# A nanobody against a polymerase beta nucleotidyltransferase domain

This site asks a binder to cover greasy side chains while accommodating nearby charges of both signs and an exposed loop backbone. The target was a polymerase beta nucleotidyltransferase domain-containing protein from Gammaproteobacteria. All structures and outcomes here are a model's predictions, plausible but untested by experiment.

Target: MKEMIPERVKTIVKVISTEFNHRFQGKANLIWFGSWIKGNAYPQSDIDLAIEYNEELNSQDLTHFRNWLDDFPTLYRIDLVDMKSASDLLKQEIKRYGQRL

Starting nanobody: QVQLQESGGGLVQAGGSLRLSCAKSGRIFSYLNVGWFRQAPGKEREFVAAINSNGDRTNYADSVKGRFTILRDKGMNTAYLQMNSLEPEDTAVYYCAASADDINENTRKAFWGQGTQVTVSS

Structure prediction before any mutation:
Amino acid sequence: MKEMIPERVKTIVKVISTEFNHRFQGKANLIWFGSWIKGNAYPQSDIDLAIEYNEELNSQDLTHFRNWLDDFPTLYRIDLVDMKSASDLLKQEIKRYGQRL
Amino acid sequence: QVQLQESGGGLVQAGGSLRLSCAKSGRIFSYLNVGWFRQAPGKEREFVAAINSNGDRTNYADSVKGRFTILRDKGMNTAYLQMNSLEPEDTAVYYCAASADDINENTRKAFWGQGTQVTVSS
Repeated sequence: MKEMIPERVKTIVKVISTEFNHRFQGKANLIWFGSWIKGNAYPQSDIDLAIEYNEELNSQDLTHFRNWLDDFPTLYRIDLVDMKSASDLLKQEIKRYGQRL
Repeated sequence: QVQLQESGGGLVQAGGSLRLSCAKSGRIFSYLNVGWFRQAPGKEREFVAAINSNGDRTNYADSVKGRFTILRDKGMNTAYLQMNSLEPEDTAVYYCAASADDINENTRKAFWGQGTQVTVSS
């Protein structure tokens, strides 16, 4: 039986994606991937997010977002992957199973 | 940097009431759980009350049960702490906290406000 995603995890992802889309508005997309999306997460599994670029982002703006994310008030570990530097295997997984936010 | 804004503190006589407010401009506060903590001089910060993002679960420290009520305003990014039957021992700086996680006496990672002073005179 497939486990449902906890409301807390859904809320965290919603809040982060809302902030991301506010800051970058169409210049990039945030993609939710990993065990939560695949349905094999443990209760404390990391939340895996990826940045898909539509255009070059200002590096300072990206640094500010990463700092905001580090301070985001949750004990879940949040991994933020840059698609530009991801391995081909990881890019394929994100493309196949990821959910654009 | 985004910060929670507390208001409503002040000086009140024992037996009186105050209502504290906690607000944050922006788009994410309504998704977060909110709580109140307090710290008297020379003491550790202590948990007072919390309410979840939906507004349907509350939790209180034993020392304030029956006297304090935590509330949220649907449609506004505001949470309240109604404090009745105030005692001199309630004198402290009160801090609002917001977190995606449950808020309780063990909470450390949260968005925090600057604090508002509550002073209860005898």

Numbering is sequential along each chain, with no antibody scheme applied. The nanobody's CDR1 lay against a target helix around V15, and its CDR3 followed the target loop from F72 to L75. Changes always refer to the nanobody, and each mutant was built on, and compared with, the best design so far.

## I28K + F111M

I28 in CDR1 rested on target V15, and F111 in CDR3 on target F72 and P73. The pair was a predicted loss for binding and was dropped. No reliable pose emerged. A charge beside valine or the removal of an aromatic ring could have been responsible.

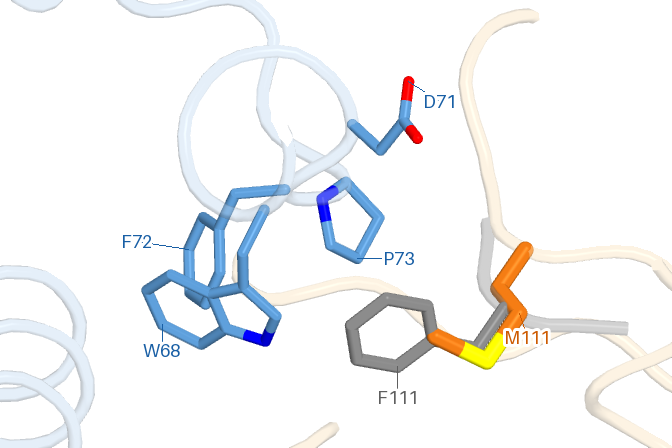
F111M near target W68, D71, F72 and P73, with the old side chain gray, the new one orange and target residues blue. The close-ups each come from a single predicted structure, whose polar contacts are dashed; the text follows the consensus of the predictions, so the two can differ.

## A98E + A110E

Both CDR3 alanines only grazed target P73. Due to these changes, the modelled interaction was undermined, and they were discarded. The mutant could not be placed confidently, perhaps because proline offers a carboxylate no partner.

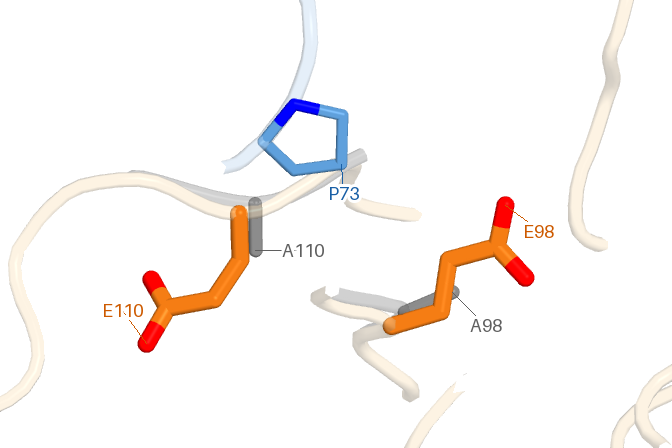
A98E + A110E beside target P73.

## Y31E + F111H

Y31 in CDR1 lay against target K14 and V15, while F111 covered target F72 and P73. Compared with the starting design, this mutant was predicted to enhance affinity, and it became the best design so far.

E31 formed a salt bridge with target K14 and still touched V15. H111 stayed on target P73 and hydrogen-bonded to the side chain and backbone of D71, suggesting that a polar ring suited this spot. Nanobody L32 also reached target P73, and nanobody K109 reached target T74 and L75. Either change could have supplied the gain.

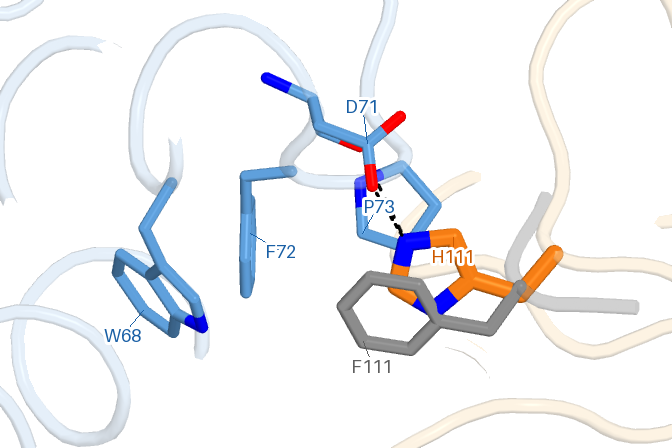
F111H with target W68, D71, F72 and P73.

## R27K + D101E

R27 in CDR1 paired with target E19 and leaned on H22. D101 in CDR3 hydrogen-bonded to target T74 and the L75 backbone. With these changes, predicted affinity fell sharply, so neither was kept. No dependable pose was found. Both charges were conserved, so geometry may have mattered: glutamate could overshoot hydrogen bonds that aspartate just fits.

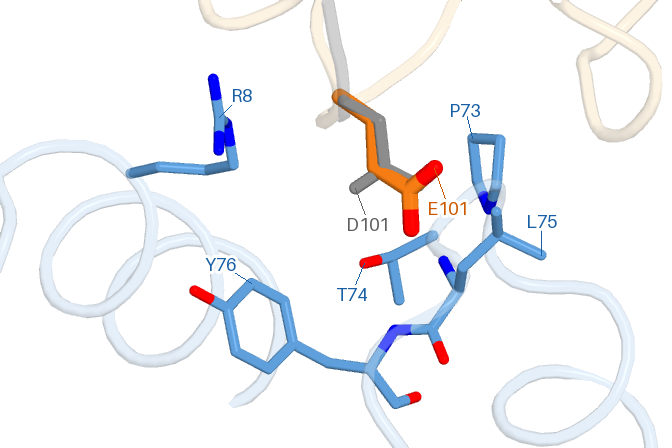
D101E, laid onto the earlier design's pose, near target R8 and P73 to Y76.

## L32Q + A110L

L32 in CDR1 sat on target P73, which A110 only brushed. Per the model, the pair probably impaired recognition severely, and it was set aside. The binding pose was uncertain. Glutamine may have weakened the nonpolar cover over the proline, or leucine may have crowded it.

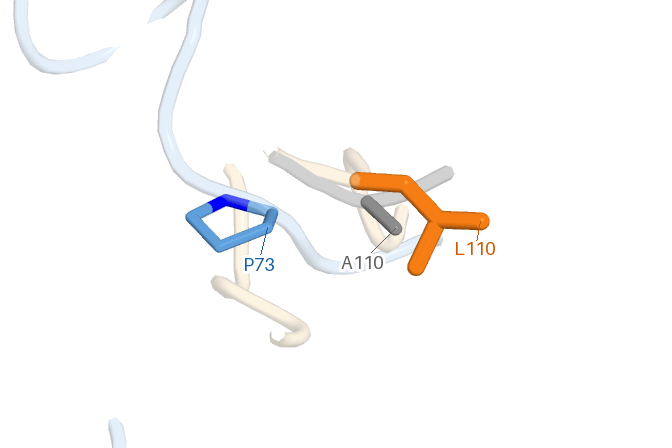
A110L, laid onto the earlier design's pose, beside target P73.

## R27D + E31L

R27 and E31 formed salt bridges with target E19 and K14, respectively. After these changes, the nanobody likely bound as before, and the best design so far stood.

D27 scarcely reached target H22, L31 rested on target V15, and nanobody L32 left target P73. The salt bridges were gone at little apparent cost, possibly because exposed ion pairs add little in water.

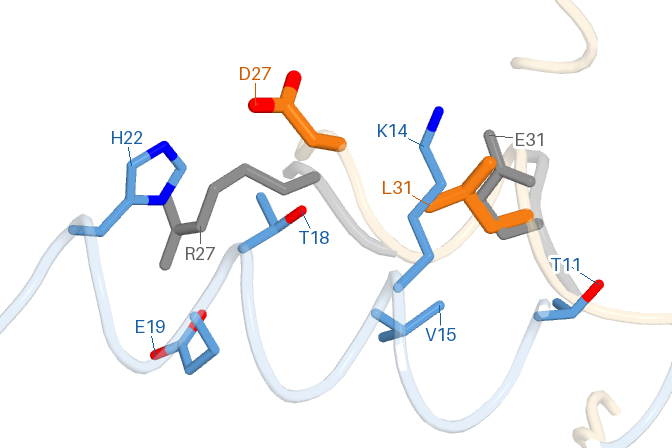
R27D + E31L along target T11, K14, V15, T18, E19 and H22.

## R27H + I28M

R27 contacted target E19 and H22, and I28 now sat among target V15, W68 and F72. The pair was a predicted gain for binding and was carried forward.

H27 lay against target T18 and E19 without a salt bridge, while M28 kept isoleucine's partners. Flexible methionine may have fitted that hydrophobic patch better, though the contacts did not settle which change helped.

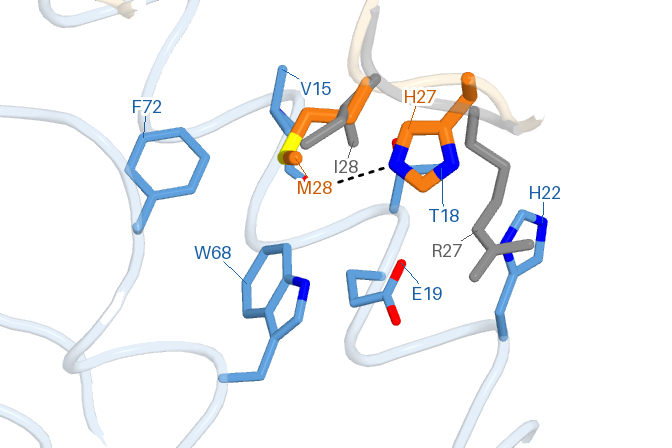
R27H + I28M with target V15, T18, E19, H22, W68 and F72.

## N33D + K109Q

N33 in CDR1 had no stable target contact. K109 in CDR3 hydrogen-bonded to the backbone of target D70 and F72 and lay along P73 to L75. Due to the pair, the computed interaction was badly undermined, and the mutant was dropped. It had no trustworthy pose. This design may have relied on lysine's reach to the backbone carbonyls.

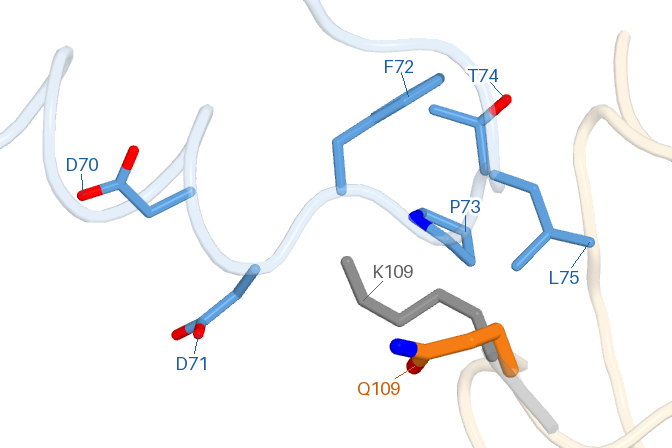
K109Q beside target D70 to L75.

## E31Y + K109Q

E31 paired with target K14 and touched V15, while K109 held the target loop. Compared with the best design so far, this mutant was predicted to reduce affinity greatly and was not retained. The model could not settle on a pose. K109Q was shared with the previous mutant, which cast suspicion on it without isolating it.

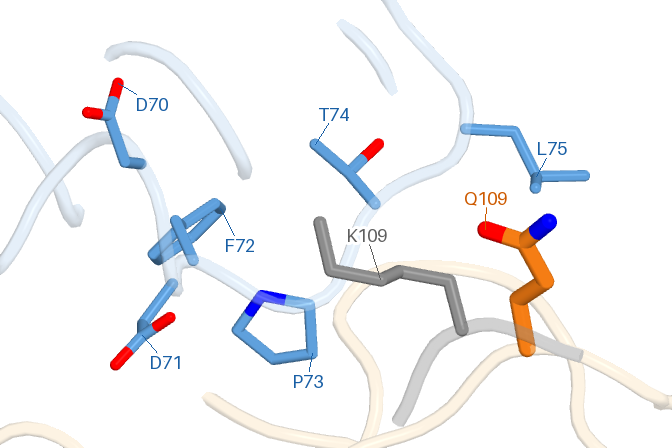
K109Q next to target D70, D71, F72, P73, T74 and L75.

## R57K + K109Q

R57 in CDR2 made no lasting target contact, whereas K109 bonded to the target loop's backbone. With this pair, expected affinity decreased steeply, and it was discarded. The pose was again unreliable. Since R57K was a mild change away from the interface, losing K109 from this design was the likelier cause.

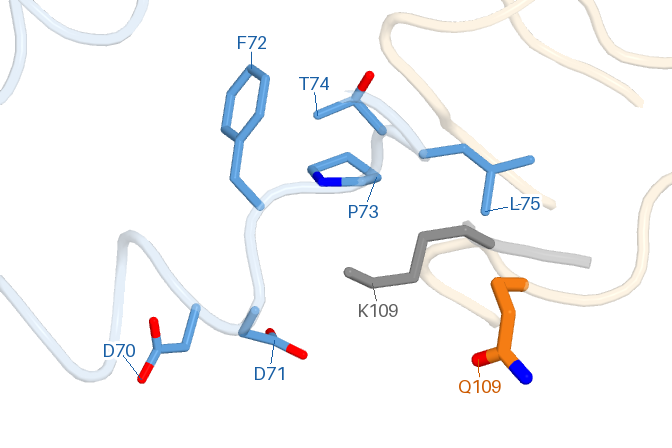
K109Q, laid onto the earlier design's pose, near target D70 to L75.

## E31Y + N33D

E31 contacted target K14 and V15, and N33 had no regular partner. Per the model, the pair probably enhanced recognition, and it became the best design so far.

The restored Y31 spread over target T11, K14 and V15. D33 formed a salt bridge with target R8, which also gained a hydrogen bond to the backbone of nanobody A100. Engaging that arginine may have tied CDR1 and CDR3 to a shared anchor. Each change had earlier accompanied K109Q, which apparently masked any benefit.

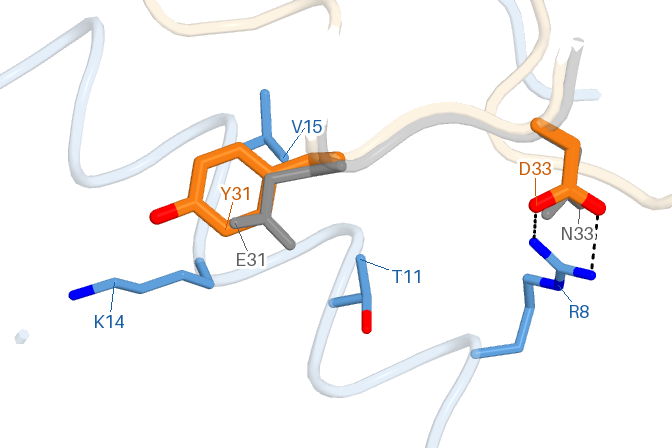
E31Y + N33D with target R8, T11, K14 and V15.

## S99W + K109G

S99 in CDR3 hydrogen-bonded to the backbone of target P73, and K109 to that of target D70 and F72. After these changes, the nanobody likely bound far more loosely, so both were dropped. No convincing pose remained. Tryptophan may have been too bulky for serine's place, and glycine had no side chain to offer the loop.

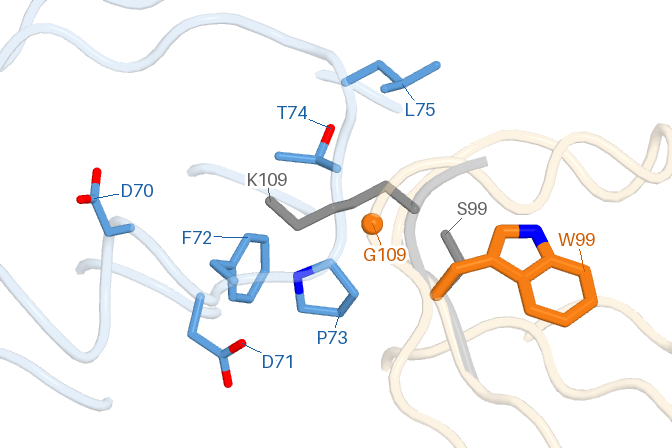
S99W + K109G, laid onto the earlier design's pose, near target D70 to L75.

## Y31F + S99D

Y31 covered target T11, K14 and V15, and S99 bonded to the target P73 backbone. The pair was a large predicted loss for binding and was not kept. The complex could not be modelled confidently. Aspartate cannot normally donate a hydrogen bond to a carbonyl as serine does, although tyrosine's missing hydroxyl may also have mattered.

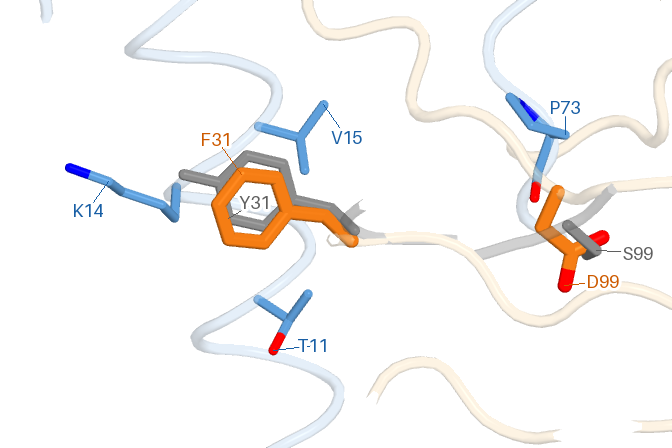
Y31F + S99D, laid onto the earlier design's pose, with target T11, K14, V15 and P73.

## D33T + K109R

D33 paired with target R8, and K109 ran along the target loop. Due to these changes, the modelled interaction was strongly undermined, and they were set aside. The pose was unresolved. Threonine could not sustain the salt bridge, and arginine's broad tip may have fitted poorly in lysine's place.

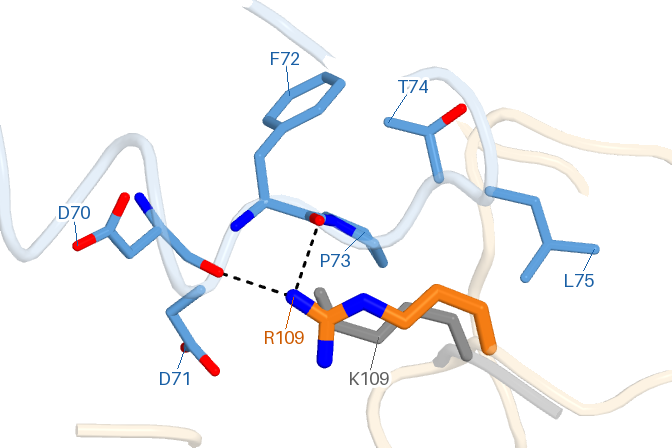
K109R beside target D70 to L75.

## H27R + K109Q

H27 touched target T18 and hydrogen-bonded to E19, while K109 still bonded to the backbone of target D70 and F72. Compared with the best design so far, this mutant was predicted to enhance affinity, and it took over that role.

R27 regained its salt bridge with target E19 and its contact with H22, despite the like charge of nearby target R23. Q109 touched only target T74 and L75. Nanobody Y31 shifted from target T11 toward T18 and hydrogen-bonded to E19. Nanobody M28 traded target V15 for D71, and nanobody A100 left target I12.

Unlike the earlier K109Q mutants, this one combined R27, Y31 and D33. Their hold on the target helix may have made lysine's backbone bonds dispensable.

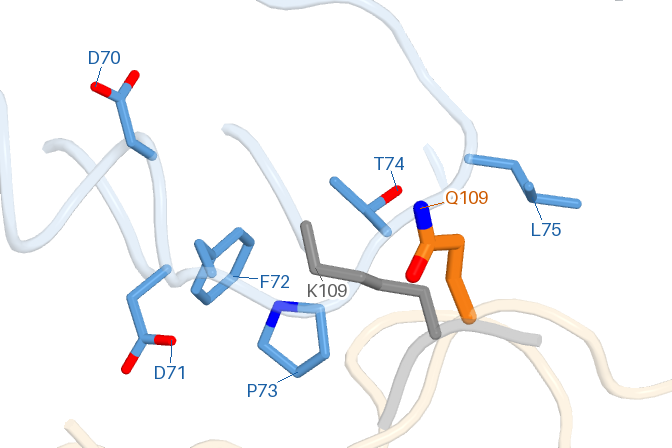
K109Q alongside target D70 to L75.

## N54S + N104P

Neither N54 in CDR2 nor N104 in CDR3 touched the target consistently. With these changes, predicted affinity stayed put, and they were not adopted. Both new residues remained clear of the target, which probably explained the tolerance. Nanobody N106 picked up a contact with target L75, to no evident benefit.

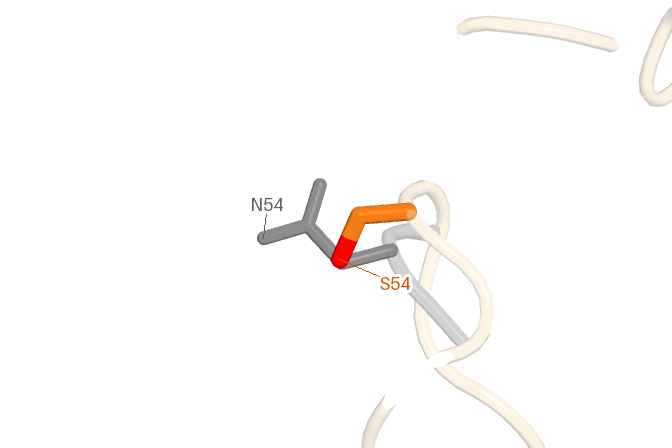
N54S, with no target residue close enough to be drawn.

## N54S + R108E

N54 lay away from the interface, and R108 in CDR3 rested on target L75. Per the model, the pair probably left recognition intact, and the best design so far was unchanged. S54 found no partner, while E108 still touched target L75. That contact presumably used the side chain's carbon stem, whichever charge it carried.

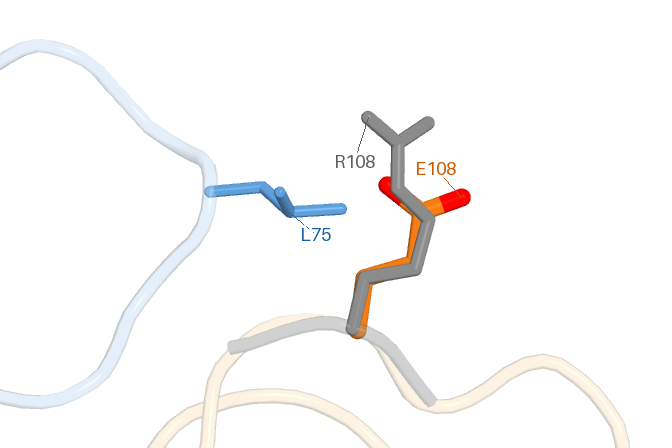
R108E beside target L75.

## M28L + Y31S

M28 sat on target W68, D71 and F72. Y31 covered target V15, T18, E19 and W68 and hydrogen-bonded to E19. After these changes, the nanobody likely bound much more loosely, and they were dropped.

L28 only skimmed target V15, W68 and F72, and S31 hardly reached target V15. The shorter side chains probably left the hydrophobic patch underfilled, though their shares of the loss could not be separated.

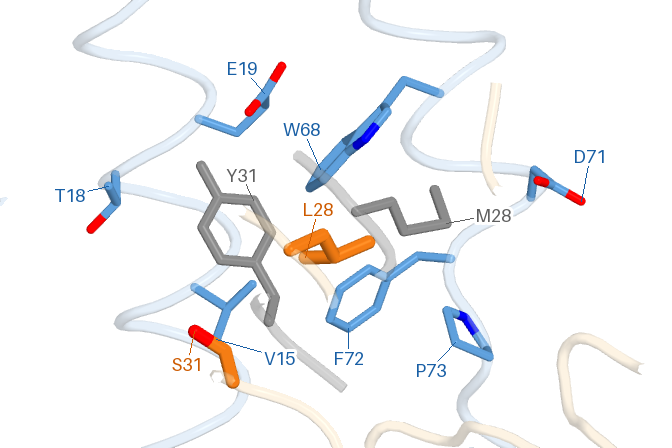
M28L + Y31S with target V15, T18, E19, W68, D71, F72 and P73.

## The final design

The best design overall came from H27R + K109Q. It differed from the start by I28M + N33D + K109Q + F111H, had a confidently modelled interface and was predicted to bind far better.

Final nanobody: QVQLQESGGGLVQAGGSLRLSCAKSGRMFSYLDVGWFRQAPGKEREFVAAINSNGDRTNYADSVKGRFTILRDKGMNTAYLQMNSLEPEDTAVYYCAASADDINENTRQAHWGQGTQVTVSS

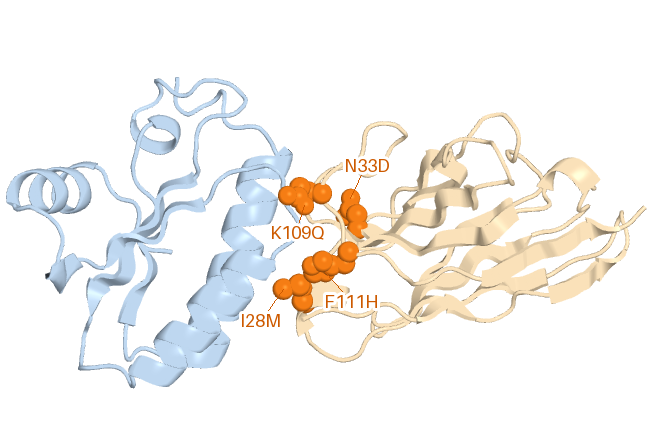
The final complex, with the target pale blue, the nanobody pale orange and side chains that differ from the start as orange spheres.

## What this target wants

In CDR1, the predictions favor substantial hydrophobic cover: M28 on target W68 and F72, Y31 across target V15 to E19, and L32 on target F72 and P73. At the edges they favor acidic D33 and D102 facing target R8, and R27 facing target E19, although position 27 tolerated other residues.

In CDR3, they favor precise hydrogen bonding to the target loop, with small S99 and the A100 backbone at target P73, short acidic D101 at target T74 and L75, and a polar ring, H111, at target D71. Position 109 appeared to need lysine until R27, Y31 and D33 were all present, when glutamine served. Positions 54, 104 and 108 were permissive.

The predictions argue against charge at 28, shrinking 28 and 31 together, lengthening D101, and bulk or acid near target P73 at 98, 99 and 110. Every change was tested in a pair, so these single-position preferences remain inferences.